The target was human probable carboxypeptidase X1 (CPXM1).

Target sequence: TGCPPLGLESLRVSDSRLEASSSQSFGLGPHRGRLNIQSGLEDGDLYDGAWCAEEQDADPWFQVDAGHPTRFSGVITQGRNSVWRYDWVTSYKVQFSNDSRTWWGSRNHSSGMDAVFPANSDPETPVLNLLPEPQVARFIRLLPQTWLQGGAPCLRAEILAC

Starting nanobody, numbered sequentially along the chain: EVQLLESGGGEVQPGGSLRLSCAASGFTFSSYAISWYRQAPGKQREWVSTIYSGGKTNYAESVKGRFTISRDNAKNTLYLQMSSLRAEDTAVYYCARHGYSGSYAFDYWGQGTLVTVKP

Predicted complex (target, then binder):
Amino acid sequence: TGCPPLGLESLRVSDSRLEASSSQSFGLGPHRGRLNIQSGLEDGDLYDGAWCAEEQDADPWFQVDAGHPTRFSGVITQGRNSVWRYDWVTSYKVQFSNDSRTWWGSRNHSSGMDAVFPANSDPETPVLNLLPEPQVARFIRLLPQTWLQGGAPCLRAEILAC
Amino acid sequence: EVQLLESGGGEVQPGGSLRLSCAASGFTFSSYAISWYRQAPGKQREWVSTIYSGGKTNYAESVKGRFTISRDNAKNTLYLQMSSLRAEDTAVYYCARHGYSGSYAFDYWGQGTLVTVKP
């Protein structure tokens, strides 16, 4: 395996370093967008099993602040672990920043365009995408491009970094 | 357009059985948790049972052991098999689609089907 996980799954990356463009509810907030996090089973609890953007969010993104310049090398995603409703992102782009204001994208060498990474097709199976070129930055964003028809962009993630 | 249409209600004697159906259309049925609720005259709507997107089921204590919720994803249909019916089961029964979180986020309801348990 390449570079180690940054620590979304392990909680080494604290909740305060996770942000998103929007959330359906607190229980689907960015703090729930951690690989392998599991939904609670009780009605009305605050422990759903992914980050989910609002359905009306035209530009959804999930952001991780590594806290310092970090060499990002890959992304692992899962869909929503839920007893309520299955959802998953089916493709996404990746962006980087040093100041959370100016962003640049991961590029697809064959098309000359921003890379679009194939993501998930079910709620649980993790999908690994290595970046075409590792990028040194402080912030990384996942920008869902497509998701389950009739659903919302939902994901859990881990970031690989050296 | 999301639609939920309940059927199968009617009159039954105490101790009898009924099977309710909820026909769903306009959405990916298998991806959603779907519930039965009921409302007796003059009372607040009461949760009866939920079948979750993964197939797990849960029941209100008052119906546990007597009612069985199931779904047929190929037919886009939710069912409630009711047995050992009692007078307190008299109500209009509704199916409801859950939104993204919990029972507090319902986004669509059916029109209801009346169940009457005669004395």

Nothing here was measured in the lab: all structures and binding effects are computational predictions.

## Mutant 1: Y100→S, S101→K, S103→D

The changes Y100→S, S101→K and S103→D removed an aromatic ring from the binder's CDR3 loop and added two charges. The starting design, the initial baseline, had no reliable placement on the target from which to read contacts. The mutant scored just as poorly, also lacked a clear placement and was dropped.

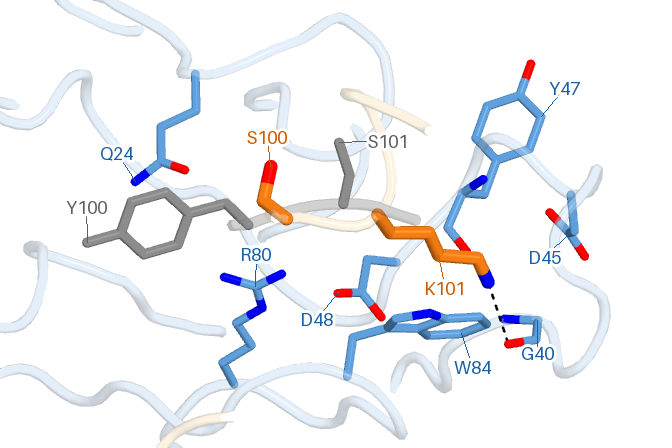
Y100→S and S101→K near target D45, Y47 and W84, with old side chains gray, new ones orange and target residues blue. Each close-up shows one of several predicted models, with close polar atoms joined by dashes; the text follows the consensus of the predictions, so the two can differ.

## Mutant 2: Y100→S

On its own, Y100→S shrank a CDR3 residue whose contacts were unknown. It was predicted to be neutral. The binding mode remained undefined, and the starting design stayed the baseline.

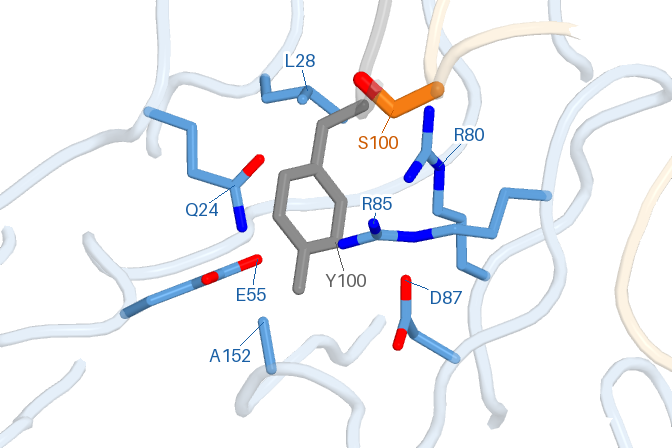
Y100→S with target Q24, L28, R80 and R85.

## Mutant 3: S53→T

In CDR2, S53→T added a methyl group to a serine with no assignable contacts. This mutant scored far above the baseline and replaced it.

The nanobody now had a well-defined position. Its T53 hydrogen-bonded to the backbone of target S82 and V83, made main-chain hydrogen bonds to V83 and Y86, and lay against the loop from V83 to Y86. Serine also has a hydroxyl, so threonine's branch probably helped by orienting that group and filling space.

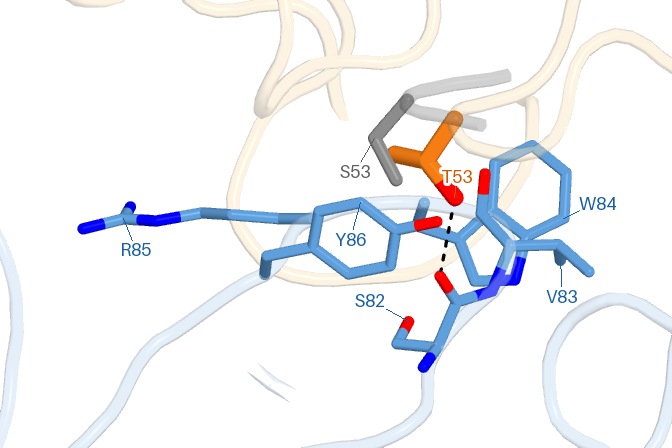
S53→T beside target S82 through Y86.

## Mutant 4: K56→R

K56→R replaced a CDR2 lysine that only grazed target L41. The change was predicted to be tolerated, without benefit, and was not kept.

The arginine hydrogen-bonded to L41's backbone, and binder Y100 gained hydrogen bonds too. However, binder T53 lost some contact with the target loop and binder R97 approached the like-charged target R85, so gains and losses may have cancelled.

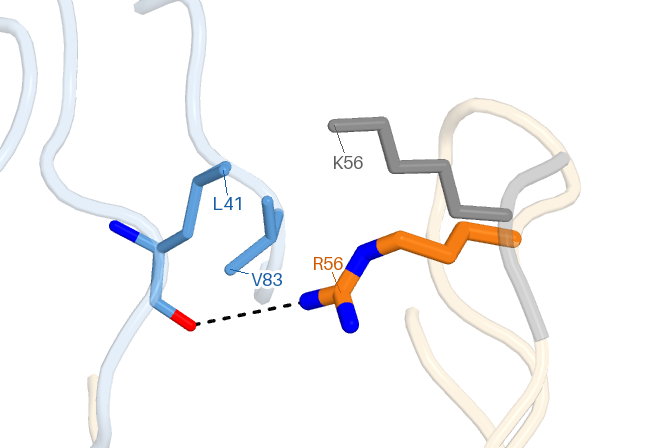
K56→R with target L41 and V83.

## Mutant 5: S31→H

S31→H altered a CDR1 serine that rested against target Y86 and shared a backbone hydrogen bond with it. The mutant outperformed the baseline in silico and was carried forward.

Histidine preserved both interactions while also reaching target W88 and L148. Its ring likely covered a hydrophobic patch that serine was too small to span.

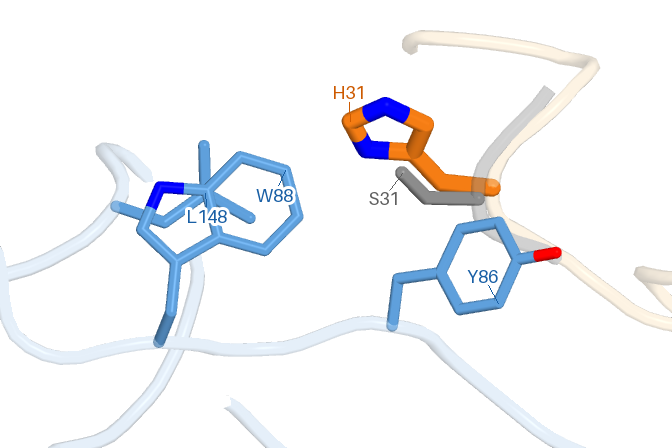
S31→H with target Y86, W88 and L148.

## Mutant 6: G99→D, S101→P, G102→S

This mutant combined G99→D, S101→P and G102→S in CDR3. Previously, G99 had brushed target R85, S101 had skimmed residues including target S25 and D48, and G102's backbone had hydrogen-bonded to target D45. It scored level with the baseline, which stood.

The binder shifted, setting P101 against target D48 and letting S102 hydrogen-bond to target Q24, while D99 hardly engaged target R85. Packing was lost elsewhere, suggesting an even trade.

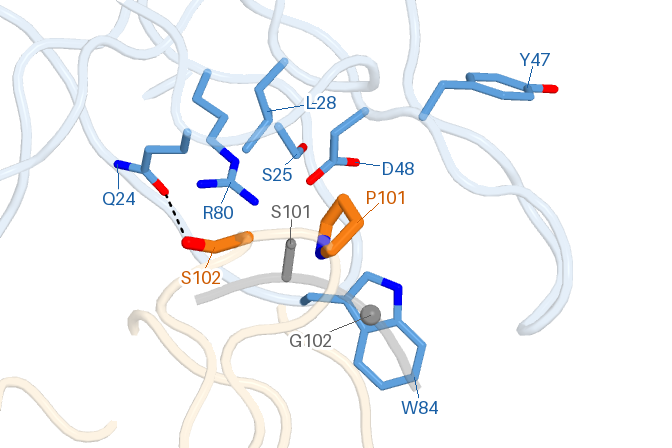
S101→P and G102→S with target Q24, S25 and D48.

## Mutant 7: H31→L, A33→D, S101→L

H31→L and A33→D in CDR1 came with S101→L in CDR3. H31 had covered target Y86, W88 and L148, A33 had met target W84 through packing and a backbone hydrogen bond, and S101 had made only glancing contacts. The combination was predicted to be severely damaging and was discarded.

No dependable binding mode survived. A charge pressed against W84 or the loss of histidine's ring could explain this, but no change was isolated.

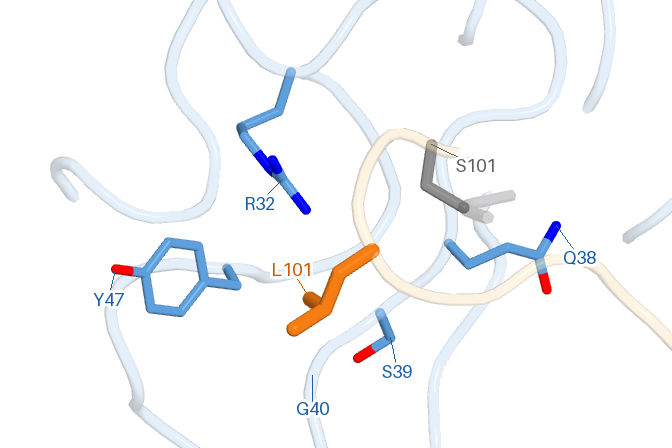
S101→L near target R32, Q38 and Y47, with the old binder overlaid on the new pose.

## Mutant 8: G99→D, S101→P, G102→R

Here G99→D and S101→P were joined by G102→R. Of the old residues, only G102 had made more than light contact, through its backbone hydrogen bond to target D45. The mutant probably underperformed in silico and was not adopted.

D99 formed a salt bridge with target R85, while P101 and R102 leaned on target W84 and L46, respectively. But the binder moved and its T53 lost the hydrogen bond to target S82, which may have outweighed those gains.

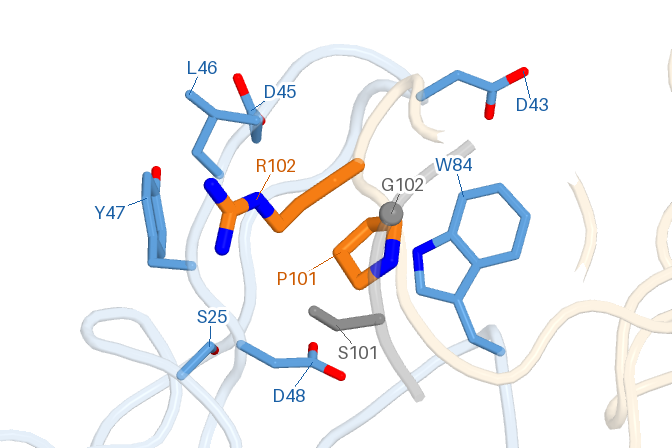
S101→P and G102→R near target L46 and W84, with the old binder overlaid on the new pose.

## Mutant 9: T50→R

T50→R put a long, positive side chain at a CDR2 position with no consistent target contact. It was predicted to be beneficial and joined T53 and H31 in the baseline.

The arginine made a salt bridge with target D43 and lay against W84. Reaching both an acid and an aromatic ring apparently more than repaid the contacts lost by binder Y52 and T53.

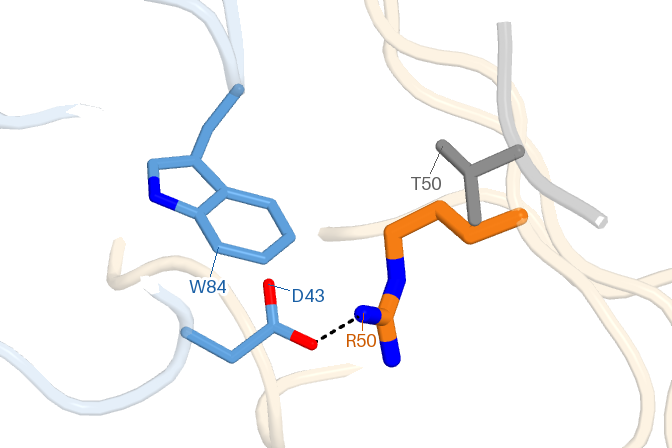
T50→R with target D43 and W84.

## Mutant 10: S101→P, A105→D

S101→P and A105→D both fell in CDR3, where S101 now hydrogen-bonded to target Q24 and A105 had no lasting partner. The pair was predicted to be neutral and was left behind.

Proline nestled against target L28, L46, Y47 and D48, while binder D105 stayed unengaged. The extra packing may only have offset the lost hydrogen bond and contacts given up by binder T53 and Y100.

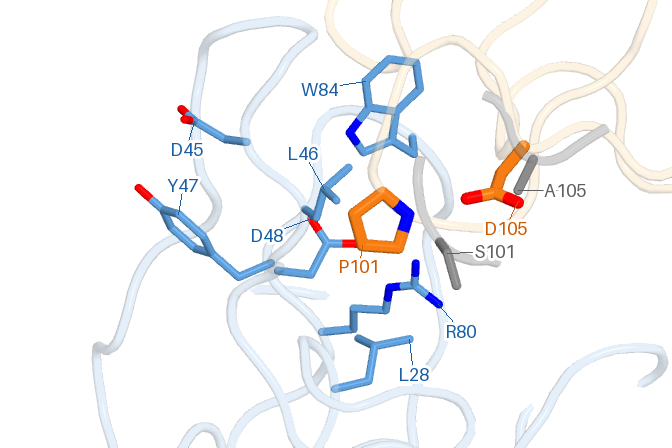
S101→P and A105→D with target L28, L46, Y47 and D48, the old binder overlaid on the new pose.

## Mutant 11: G99→E, G102→R

G99→E and G102→R replaced CDR3 glycines that lightly touched target R85 and W84, respectively. The result scored below the baseline, so neither change was kept.

E99 formed a salt bridge with target R85 but sat near the negative target E55, and R102 merely grazed target L46. Charge repulsion or lost glycine flexibility may have been responsible.

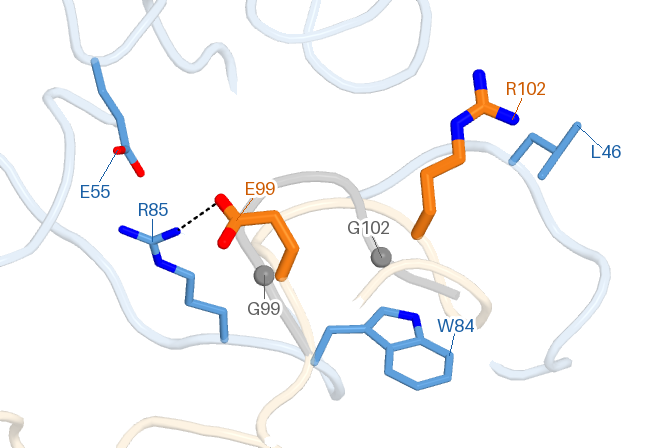
G99→E and G102→R with target L46, E55, W84 and R85.

## Mutant 12: K56→R, G99→D, S101→P

This mutant brought together K56→R, G99→D and S101→P. K56 and G99 had faint contacts with target L41 and R85, and S101 hydrogen-bonded to target Q24. The trio was predicted to be advantageous and became the baseline.

In a shifted pose, R56 hydrogen-bonded to the backbone of target L41, and P101 settled against target L46 and W84. D99 made a salt bridge with target R85 and a main-chain hydrogen bond to target R80, despite lying near target E55.

Each change had appeared earlier without a gain. The benefit may have depended on combining them, on having R50 in the binder or on retaining its G102.

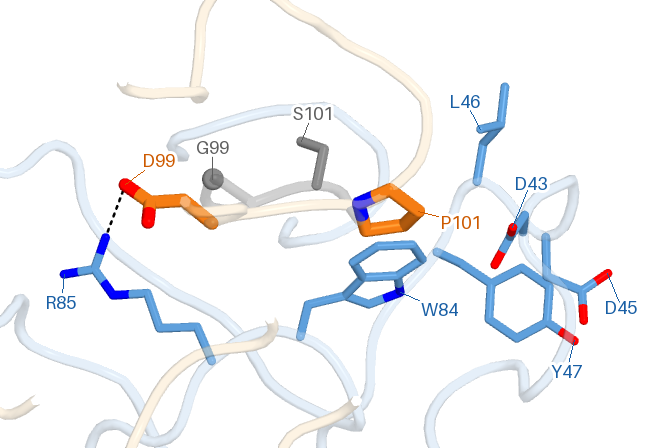
S101→P and G99→D near target L46, W84 and R85, with the old binder overlaid on the new pose.

## Mutant 13: N58→K, G102→R, A105→D

N58→K in CDR2 accompanied G102→R and A105→D in CDR3. N58 had skimmed target D43, G102 had brushed target D43 and L46, and A105 had no regular contact. The mutant scored about the same as the baseline and was set aside.

K58 formed a salt bridge with target D43, the other new residues found no steady partner, and binder P101 lost its packing against target L46. With binder R50 already paired to D43, another positive charge perhaps added little.

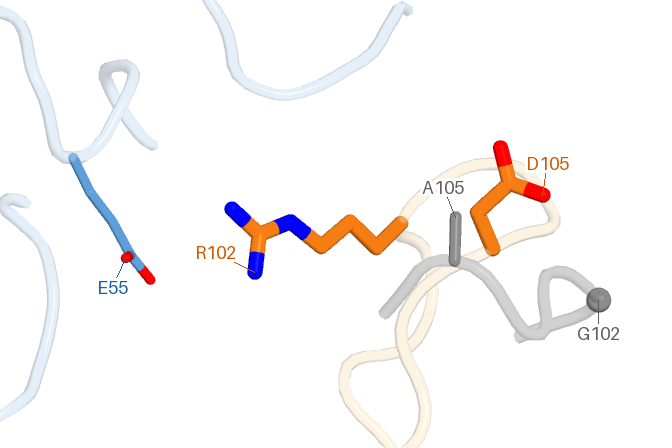
G102→R and A105→D with target E55, the old binder overlaid on the new pose.

## Mutant 14: R56→K, H98→Q, P101→I

R56→K restored the CDR2 lysine, alongside H98→Q and P101→I in CDR3. R56 had hydrogen-bonded to target L41's backbone, H98 had rested on target W84, and P101 on target L46 and W84. The set was predicted to be deleterious and was not retained.

The replacements preserved those contacts, and CDR3 even gained some. Binder H31 and T53 lost packing against target L148 and W84, respectively, but the contacts did not clearly explain the decline.

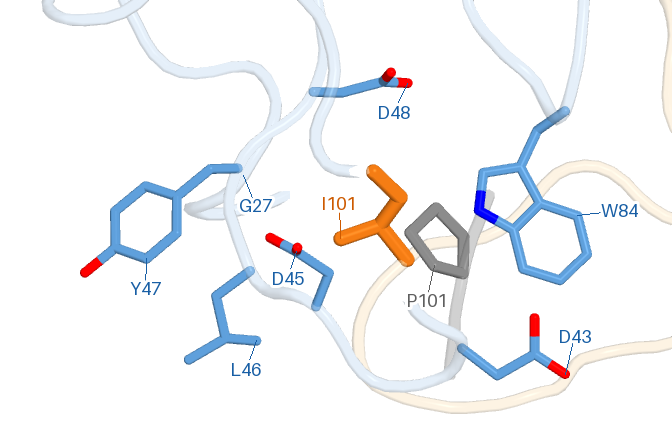
P101→I with target L46, D48 and W84.

## The best design

Mutant 12 was the best overall, scoring far above the start with a confidently predicted interface. It carried S31→H, T50→R, S53→T, K56→R, G99→D and S101→P.

Final sequence: EVQLLESGGGEVQPGGSLRLSCAASGFTFSHYAISWYRQAPGKQREWVSRIYTGGRTNYAESVKGRFTISRDNAKNTLYLQMSSLRAEDTAVYYCARHDYPGSYAFDYWGQGTLVTVKP

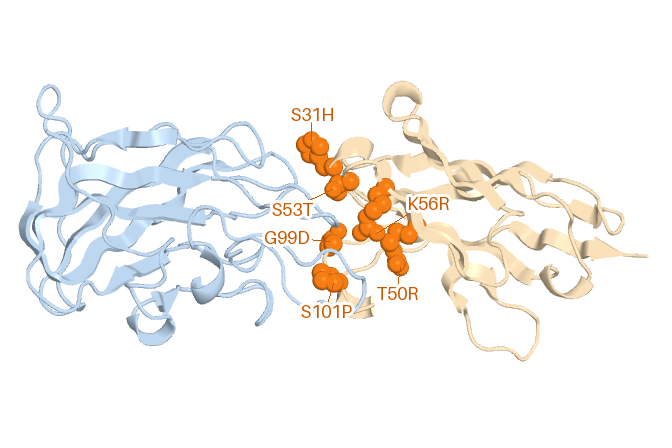
The final complex, with the target pale blue, the binder pale orange and side chains that differ from the start as orange spheres.

## What CPXM1 wants from a binder

The predictions favored a grip on the target's S82 to Y86 loop, especially W84, which binder A33, R50, Y52, T53, H98 and P101 surrounded. The clearest preferences came from single changes: a small, branched, hydroxyl-bearing threonine at binder position 53 against that loop, a histidine ring at 31 over target Y86, W88 and L148, and a long, positive arginine at 50 reaching target D43. Arginine at 56, aspartate at 99 facing target R85, and proline at 101 were favored only as a group.

The warnings were less certain because they came from combined changes. The predictions favored keeping binder H31 and a small, uncharged residue at 33, and gave no support to arginine at 102, glutamate at 99 or replacing R56, H98 and P101 together. Extra salt bridges did not reliably improve predicted binding, so the safer course was to add contacts while preserving the grip of CDR1 and CDR2.